# Designing a minibinder against a nuclear transport factor 2 family protein

The target is a nuclear transport factor 2 family protein from Micromonospora.

Target sequence: MTTENKSIVKRALAGLVETGDVDTLASFLSDDFVHHRPDSTSTRAEWLAAVRAALGPTAGMQVDILHLLADGDHVVVHSRRRLPDGGSEIVVVDVLRIADGSIAEAWEIIEPVAHAAANVTWWESAPR

Starting binder: MTELEKLQERAEKLPKEQQKELAGKLANLERLKNNEGGSMSDEDRIELYEEAFKIAEKKVDEYEKENQ

Predicted starting complex, target first:
Amino acid sequence: MTTENKSIVKRALAGLVETGDVDTLASFLSDDFVHHRPDSTSTRAEWLAAVRAALGPTAGMQVDILHLLADGDHVVVHSRRRLPDGGSEIVVVDVLRIADGSIAEAWEIIEPVAHAAANVTWWESAPR
Amino acid sequence: MTELEKLQERAEKLPKEQQKELAGKLANLERLKNNEGGSMSDEDRIELYEEAFKIAEKKVDEYEKENQ
């Protein structure tokens, strides 16, 4: 089960590594898939629409998978993503819940590298 | 010649616009094959590489058909 859950996620990640293969990614999501950001929750349709909209702006994005971990029905992906030509860079953690052979739920944390030093002192007043 | 090198050679024969679109994908495959930028187990890395290769190969196949 843990090995199978990792394999499901590895196949979905192949779409991310190859940037622009949303159809492969979508095929691994359950019909009732829900995606969480710290400030919002998206349905499957809303999230896939956002991913498709991002394809142009993220064209040529490099993805490095730093850690791939599993425990029970949850898988954690820790990645670094960079736009080409010295563009924006982020670190991402995705926590994925697997149900019935599909990714049913995701929690995604994104930290822009450019702002990371300021985030260390999060208890100080945030700039506007 | 490795399977990745064969795919890279096929991609080099495509029109320049298609080569540019594939360049990032092929670079990601090469980094994954060479264990660059990550700390996954070899087993996880190899499986991810194999899945990503299938997607890239499919895209090269599609471009070759479009250009016939």

Every structure and binding outcome described here comes from computation, not laboratory measurement.

## Helix 3 and the preceding loop

Mutant 1, Glu36Ser + Glu47Asp, leaves the modelled interaction about level with the starting binder, which remains the running best. The shorter Asp47 keeps the salt bridge to target Lys10 but loses the hydrogen bond to target Ser7, suggesting that this bond is dispensable. Binder position 36 has little contact in either form.

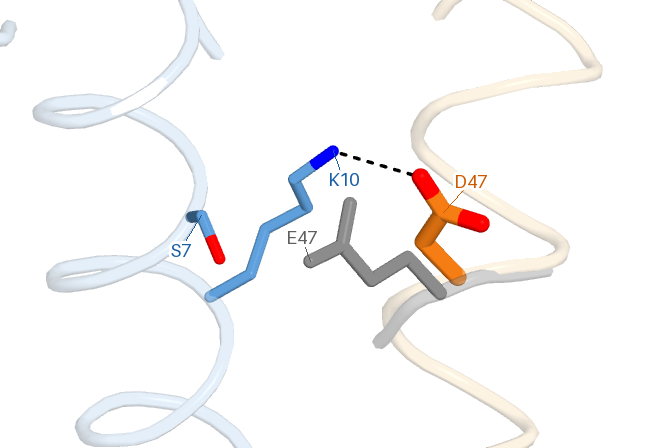
Glu47Asp beside target Ser7 and Lys10, with the old side chain gray, the new one orange and target residues blue. These views use one predicted model apiece and draw its polar contacts as dashes; the text follows the consensus of the predictions, so the two can differ.

Mutant 2, Glu47Leu + Leu48Ile, also makes little computed difference and is set aside. Leu47 rests against target Lys10 without a salt bridge, while binder residue 48 shifts from target Leu13, Ala14 and Val17 to Lys10 and Ile65. This surface seems to accept more than one hydrophobic arrangement.

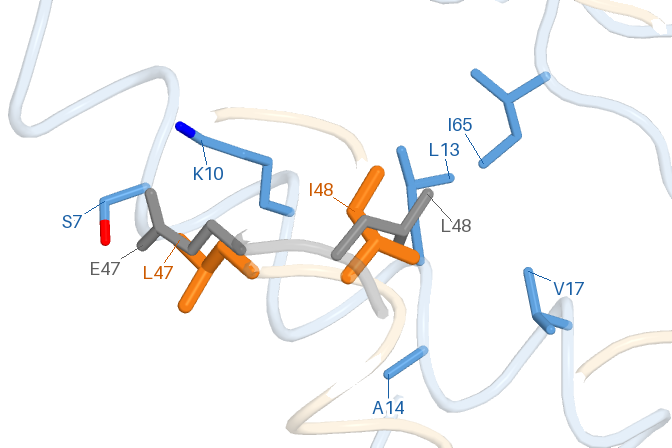
Glu47Leu + Leu48Ile among target Ser7, Lys10, Leu13, Ala14, Val17 and Ile65.

Mutant 3, Asp44Tyr + Glu47Asp + Leu48Val + Ala52Arg, is disfavored by the calculation. It cannot be placed reliably, so only the old contacts offer clues. Tyrosine removes the charge that pairs with target Lys6 and Lys10, valine shortens a packing side chain, and arginine may crowd target Ala14. Any of these could contribute.

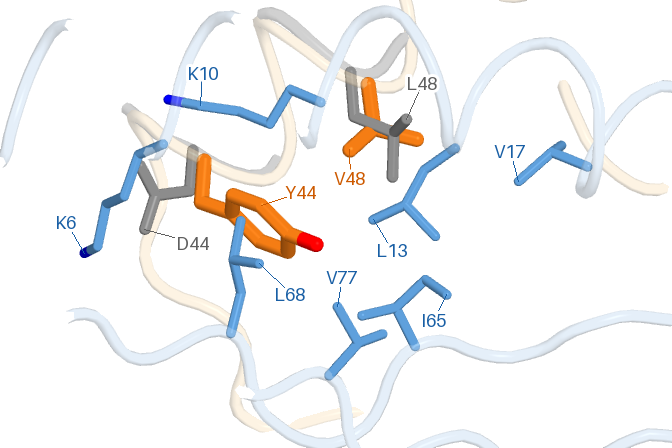
Asp44Tyr + Leu48Val overlaid on the earlier pose, near target Lys6, Lys10, Leu13, Val17 and Leu68.

In mutant 4, Leu48Ile + Ile55Leu, the modelled interaction gets stronger, and both replacements enter the running best. Ile48 trades target Ala14 and Val17 for Lys10 and Ile65 while retaining Leu13, and binder Ala52 now reaches target Val17. Leu55 covers target Ala14, Glu18, Asp21 and Thr24, as isoleucine does. Since both swaps change branching without changing size, a better fit is plausible, though neither is tested alone.

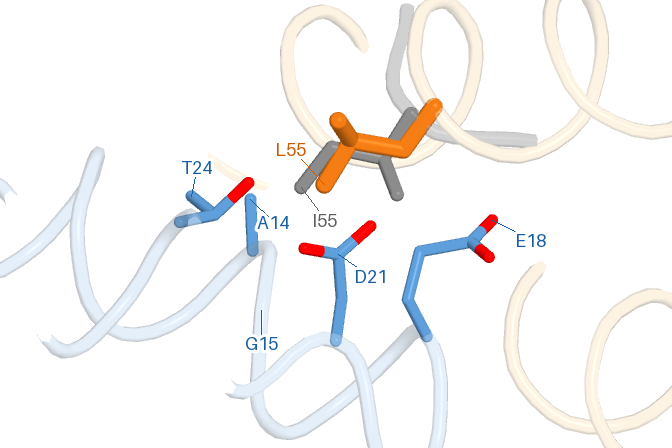
Ile55Leu against target Ala14, Gly15, Glu18, Asp21 and Thr24.

The calculation favors mutant 5, Ser39Gly, which becomes the running best. This loop residue keeps its backbone hydrogen bond to target Leu66 but gives up its contacts with target His67. The contacts do not explain the gain; glycine may let the loop adopt a less strained backbone conformation.

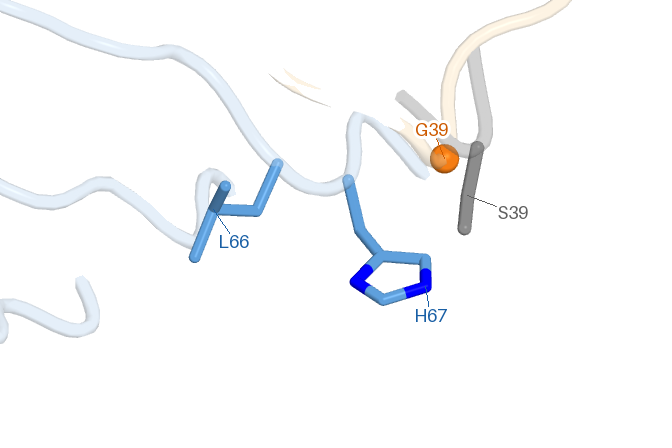
Ser39Gly beside target Leu66 and His67.

With mutant 6, Gly39Ser + Ser41Pro + Ala52Val + Leu55Ile, the modelled interaction gets much weaker. Ser39 bonds to target His67 again, but the backbone link to target Leu66 disappears, and Val52 loses contact with target Glu18. On helix 2, binder Lys25 and Asn28 also lose hydrogen bonds to the target backbone. Undoing Ser39Gly probably costs something, and a stiffer loop or added bulk at position 52 may shift the binder.

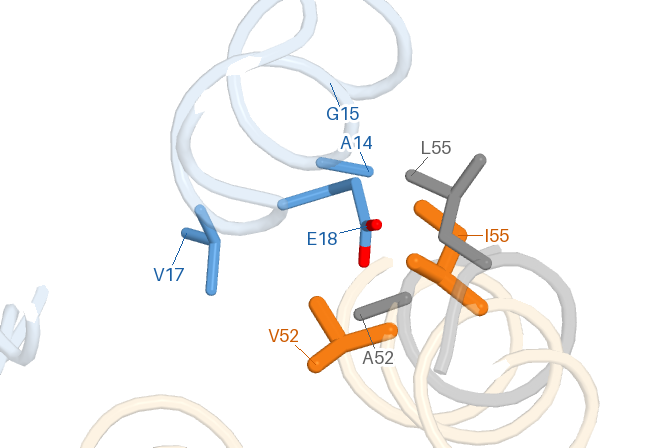
Ala52Val + Leu55Ile facing target Ala14, Gly15, Val17 and Glu18.

## The contact faces of helices 2 and 3

Mutant 7, Arg31Tyr + Glu51Ala, weakens the modelled interaction. On helix 2, Tyr31 still hydrogen-bonds to target Asp64, but its neutral ring cannot reproduce arginine's salt bridge. Binder residue 51 only grazes target Ala14 before and after, so the lost charge pair is the likelier cause.

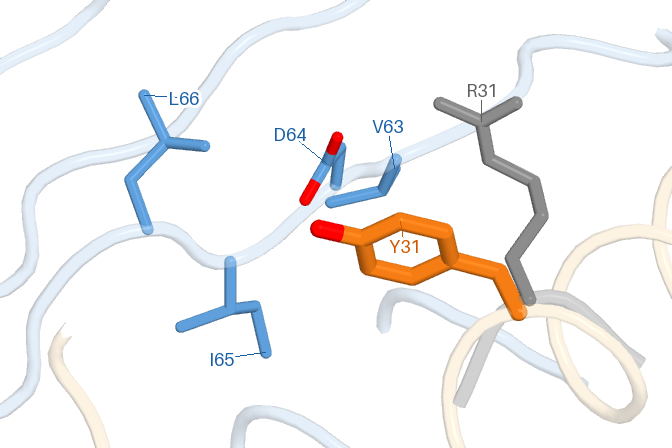
Arg31Tyr beside target Val63, Asp64, Ile65 and Leu66.

Mutant 8, Leu32Glu + Asp44Tyr, is strongly disfavored by the calculation. No dependable binding arrangement emerges. In the running best, Leu32 lies against target Val17 and Asp44 pairs with target Lys6 and Lys10. The mutant adds charge at a nonpolar contact and removes it from a charged one, and the two effects cannot be separated.

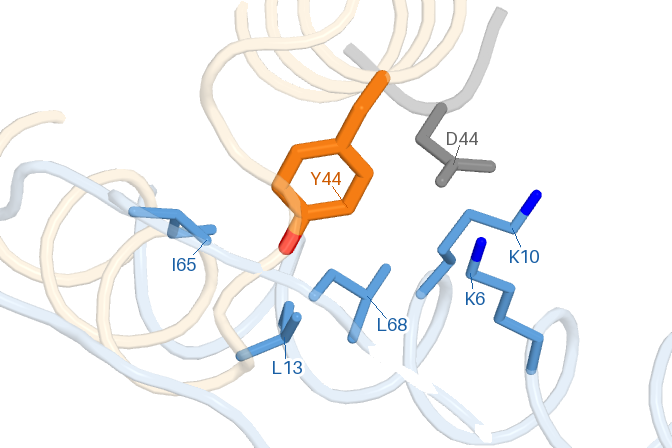
Asp44Tyr overlaid on the earlier pose, near target Lys6, Lys10 and Leu68.

Mutant 9, Leu32Ser, makes the modelled interaction much weaker. This single replacement is enough to leave the binder's placement uncertain. Small, polar serine presumably cannot fill the space that leucine occupies beside target Val17. Losing leucine could therefore account for mutant 8 as well.

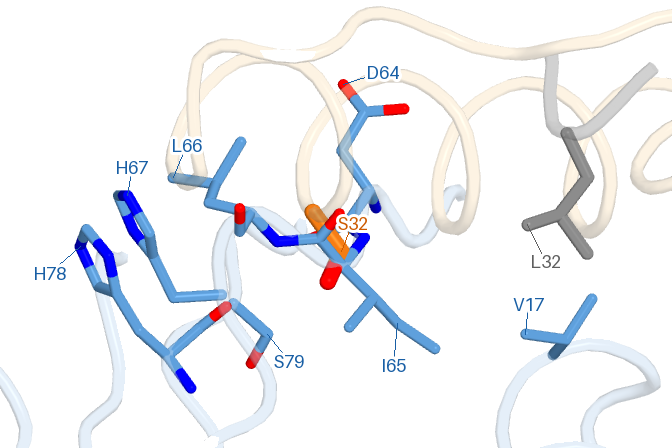
Leu32Ser overlaid on the earlier pose, near target Val17, Asp64, Ile65 and Leu66.

Mutant 10, Ala56Ile + Lys59Arg, is favored by the calculation and becomes the running best. On helix 3, Ile56 packs against target Glu18, which alanine scarcely reaches, and Arg59 brushes the same residue. Binder Lys25 gains a salt bridge to that glutamate, while binder Ala52 loses contact with it. A glutamate offers both methylene groups and a charge, and the binder may now use both better.

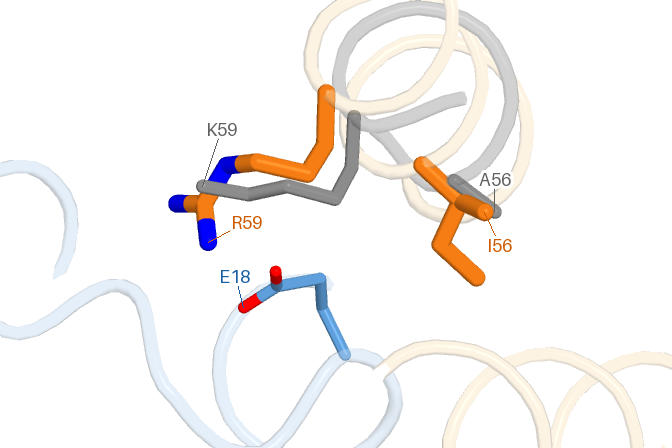
Ala56Ile + Lys59Arg around target Glu18.

For mutant 11, Arg31His + Leu32Asp, the modelled interaction is far weaker. The complex has no reliable predicted geometry. Histidine, shorter and mostly neutral, is unlikely to preserve the salt bridge to target Asp64, and aspartate brings charge to the position facing target Val17. The result fits the earlier polar replacements of binder Leu32.

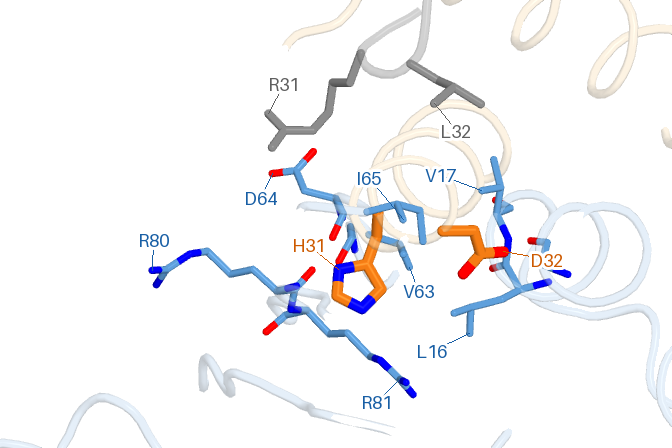
Arg31His + Leu32Asp overlaid on the earlier pose, near target Val17, Gln62, Asp64 and Ile65.

## The connecting loop and its flanking helices

The calculation strongly disfavors mutant 12, Met40Arg. From the binder loop, methionine lies across target Ile65, His67 and Leu68. Arginine retains only the Ile65 contact, adding a hydrogen bond to its backbone, and binder Asp44 stops packing against target Lys6. The new bond apparently cannot make up for the lost nonpolar cover on this strand.

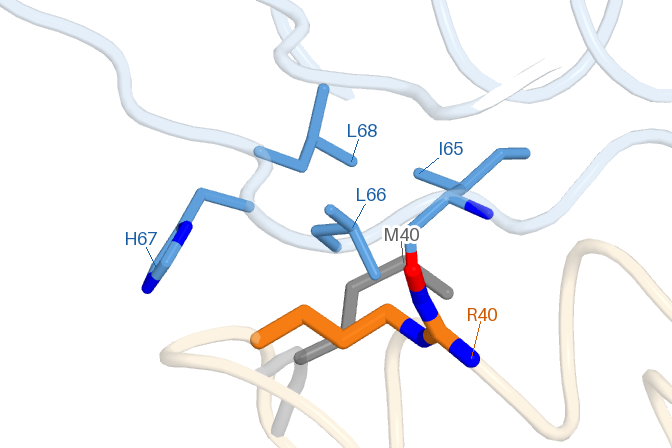
Met40Arg against target Ile65, Leu66, His67 and Leu68.

Mutant 13, Glu36Ala + Glu51Leu, leaves predicted binding essentially unchanged and is not kept. Leucine leans on target Arg11 as glutamate does, suggesting that this contact needs no negative charge. Binder residue 36 makes no lasting contact with either side chain.

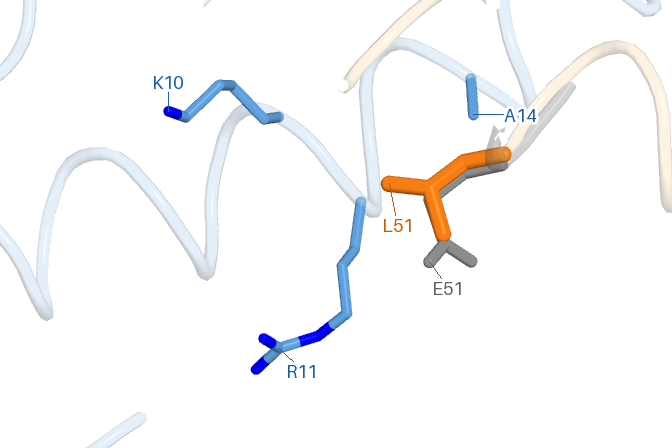
Glu51Leu near target Lys10, Arg11 and Ala14.

Mutant 14, Thr2Ser + Glu51Leu, is likewise neutral in the calculation, so the running best stands. Binder residue 2 does not engage the target, and Leu51 again meets target Arg11. As in mutant 13, binder Arg31 gains packing against target Asp64, while binder Glu47 loses its bond to target Ser7.

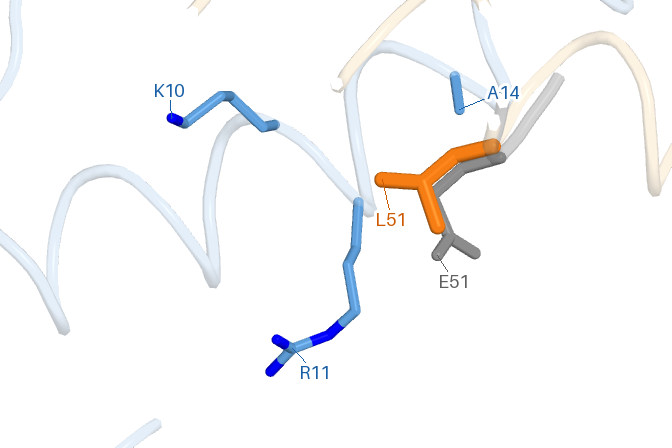
Glu51Leu in mutant 14, with target Lys10, Arg11 and Ala14.

With mutant 15, Lys25Ile + Glu36Asp, the modelled interaction holds steady, and neither replacement is retained. Ile25 stays against target Glu18 without lysine's salt bridge or hydrogen bond, while Asp36 remains unengaged. Binder Asn28 and Leu32 also slip away from target Val17. The contacts do not show why these losses are tolerated.

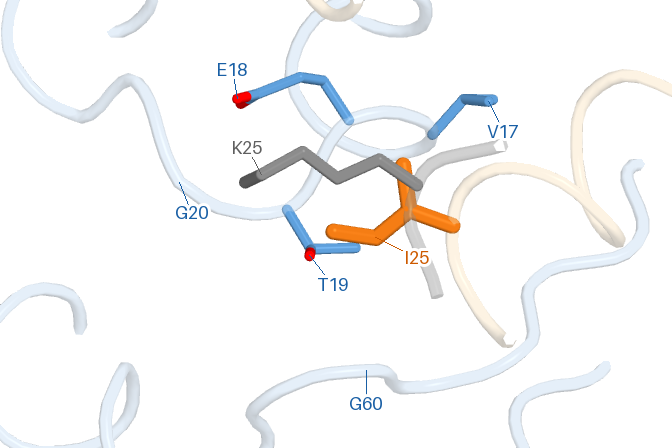
Lys25Ile beside target Val17, Glu18, Thr19, Gly20 and Gly60.

Mutant 16, Leu32Phe + Gly37Glu + Glu51Tyr + Asp61Glu, strengthens the modelled interaction and becomes the running best. Phe32 extends the contact with target Val17 to Asp64 and Ile65, spanning helix and strand. Where glycine makes only glancing contact, Glu37 rests on target Leu66 and forms a salt bridge with target Arg80. Tyr51 covers target Lys10 as well as Arg11, while binder Glu61 has no stable partner.

Nearby, binder Asn35 and Met40 gain hydrogen bonds to target Asp64 and Leu66, respectively, although binder Asn28 loses its bonds to target Val17 and Val63. Broader aromatic packing and the new charge pair may both help, but no single replacement can take the credit.

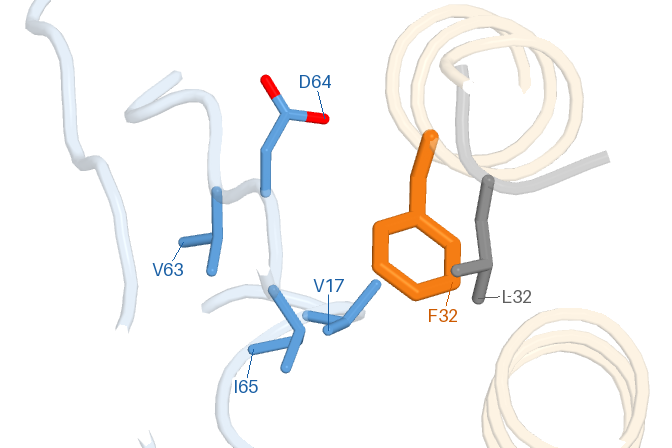
Leu32Phe among target Val17, Val63, Asp64 and Ile65.

Mutant 17, Phe32Pro + Glu47Thr + Leu55Ala + Ile56Leu, is heavily disfavored by the calculation. Its position on the target is unresolved. Proline removes the aromatic contact and may distort helix 2, threonine cannot form the salt bridge to target Lys10, and alanine offers less surface to the patch around target Ala14 and Thr24. The effect of Leu56 on packing against target Glu18 is unknown.

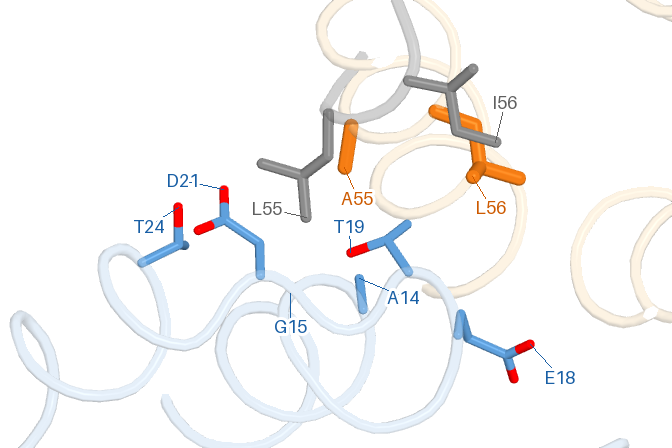
Leu55Ala + Ile56Leu near target Ala14, Glu18, Asp21 and Thr24.

In mutant 18, Asn28Asp + Asn35Phe + Leu55Thr + Arg59Lys, the modelled interaction gets much weaker. Asp28 lacks asparagine's hydrogen-bond donor and loses the bonds to the backbone of target Gly60 and Met61. Phe35 touches target Asp64 and Leu66 but forfeits the hydrogen bond to Asp64. Thr55 keeps only target Glu18 from leucine's broad patch, and Lys59 makes no lasting contact. Polar and packing losses probably add together.

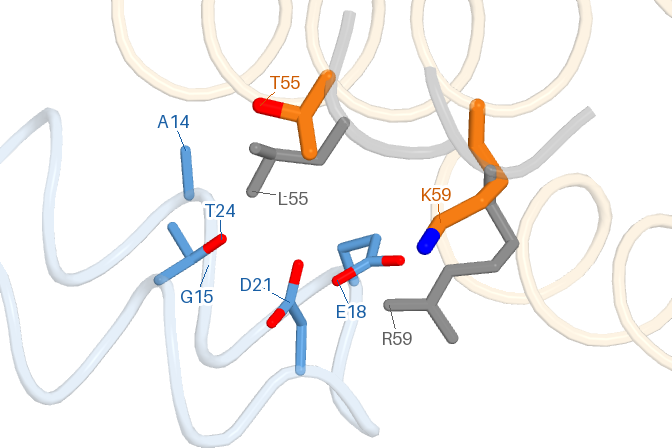
Leu55Thr + Arg59Lys near target Ala14, Glu18, Asp21 and Thr24.

## The whole interface

Mutant 16 is the overall best, with a confidently predicted interface and a modelled interaction much stronger than the starting binder's. It carries Leu32Phe + Gly37Glu + Ser39Gly + Leu48Ile + Glu51Tyr + Ile55Leu + Ala56Ile + Lys59Arg + Asp61Glu.

Final binder: MTELEKLQERAEKLPKEQQKELAGKLANLERFKNNEEGGMSDEDRIEIYEYAFKLIEKRVEEYEKENQ

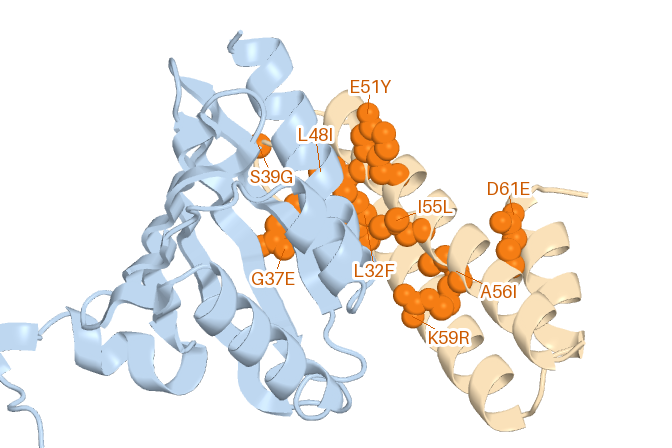
The final complex, with the target pale blue, the binder pale orange and side chains that differ from the start as orange spheres.

The predictions favor a binder that covers the target's helix and neighboring strand with hydrophobic side chains. The clearest evidence is for a large nonpolar residue at binder position 32, facing target Val17, and methionine over arginine at 40, facing target Ile65 and Leu68. Glycine is preferred to serine at 39, where the loop pairs with the backbone of target Leu66. Binder Ile48, Tyr51, Ala52, Leu55 and Ile56 extend the packing along helix 3, although their support comes from combined replacements.

Around this core, the favored design matches charges: binder Arg31 with target Asp64, binder Glu37 with target Arg80, and binder Asp44 with target Lys6 and Lys10. Binder Asn28 and Asn35 supply hydrogen bonds, while positions 25, 36 and 47 appear more tolerant. The calculations argue against polar residues or proline at 32 and arginine at 40. Less directly, they discourage removing the charges at 31 and 44 or shrinking the side chain at 55.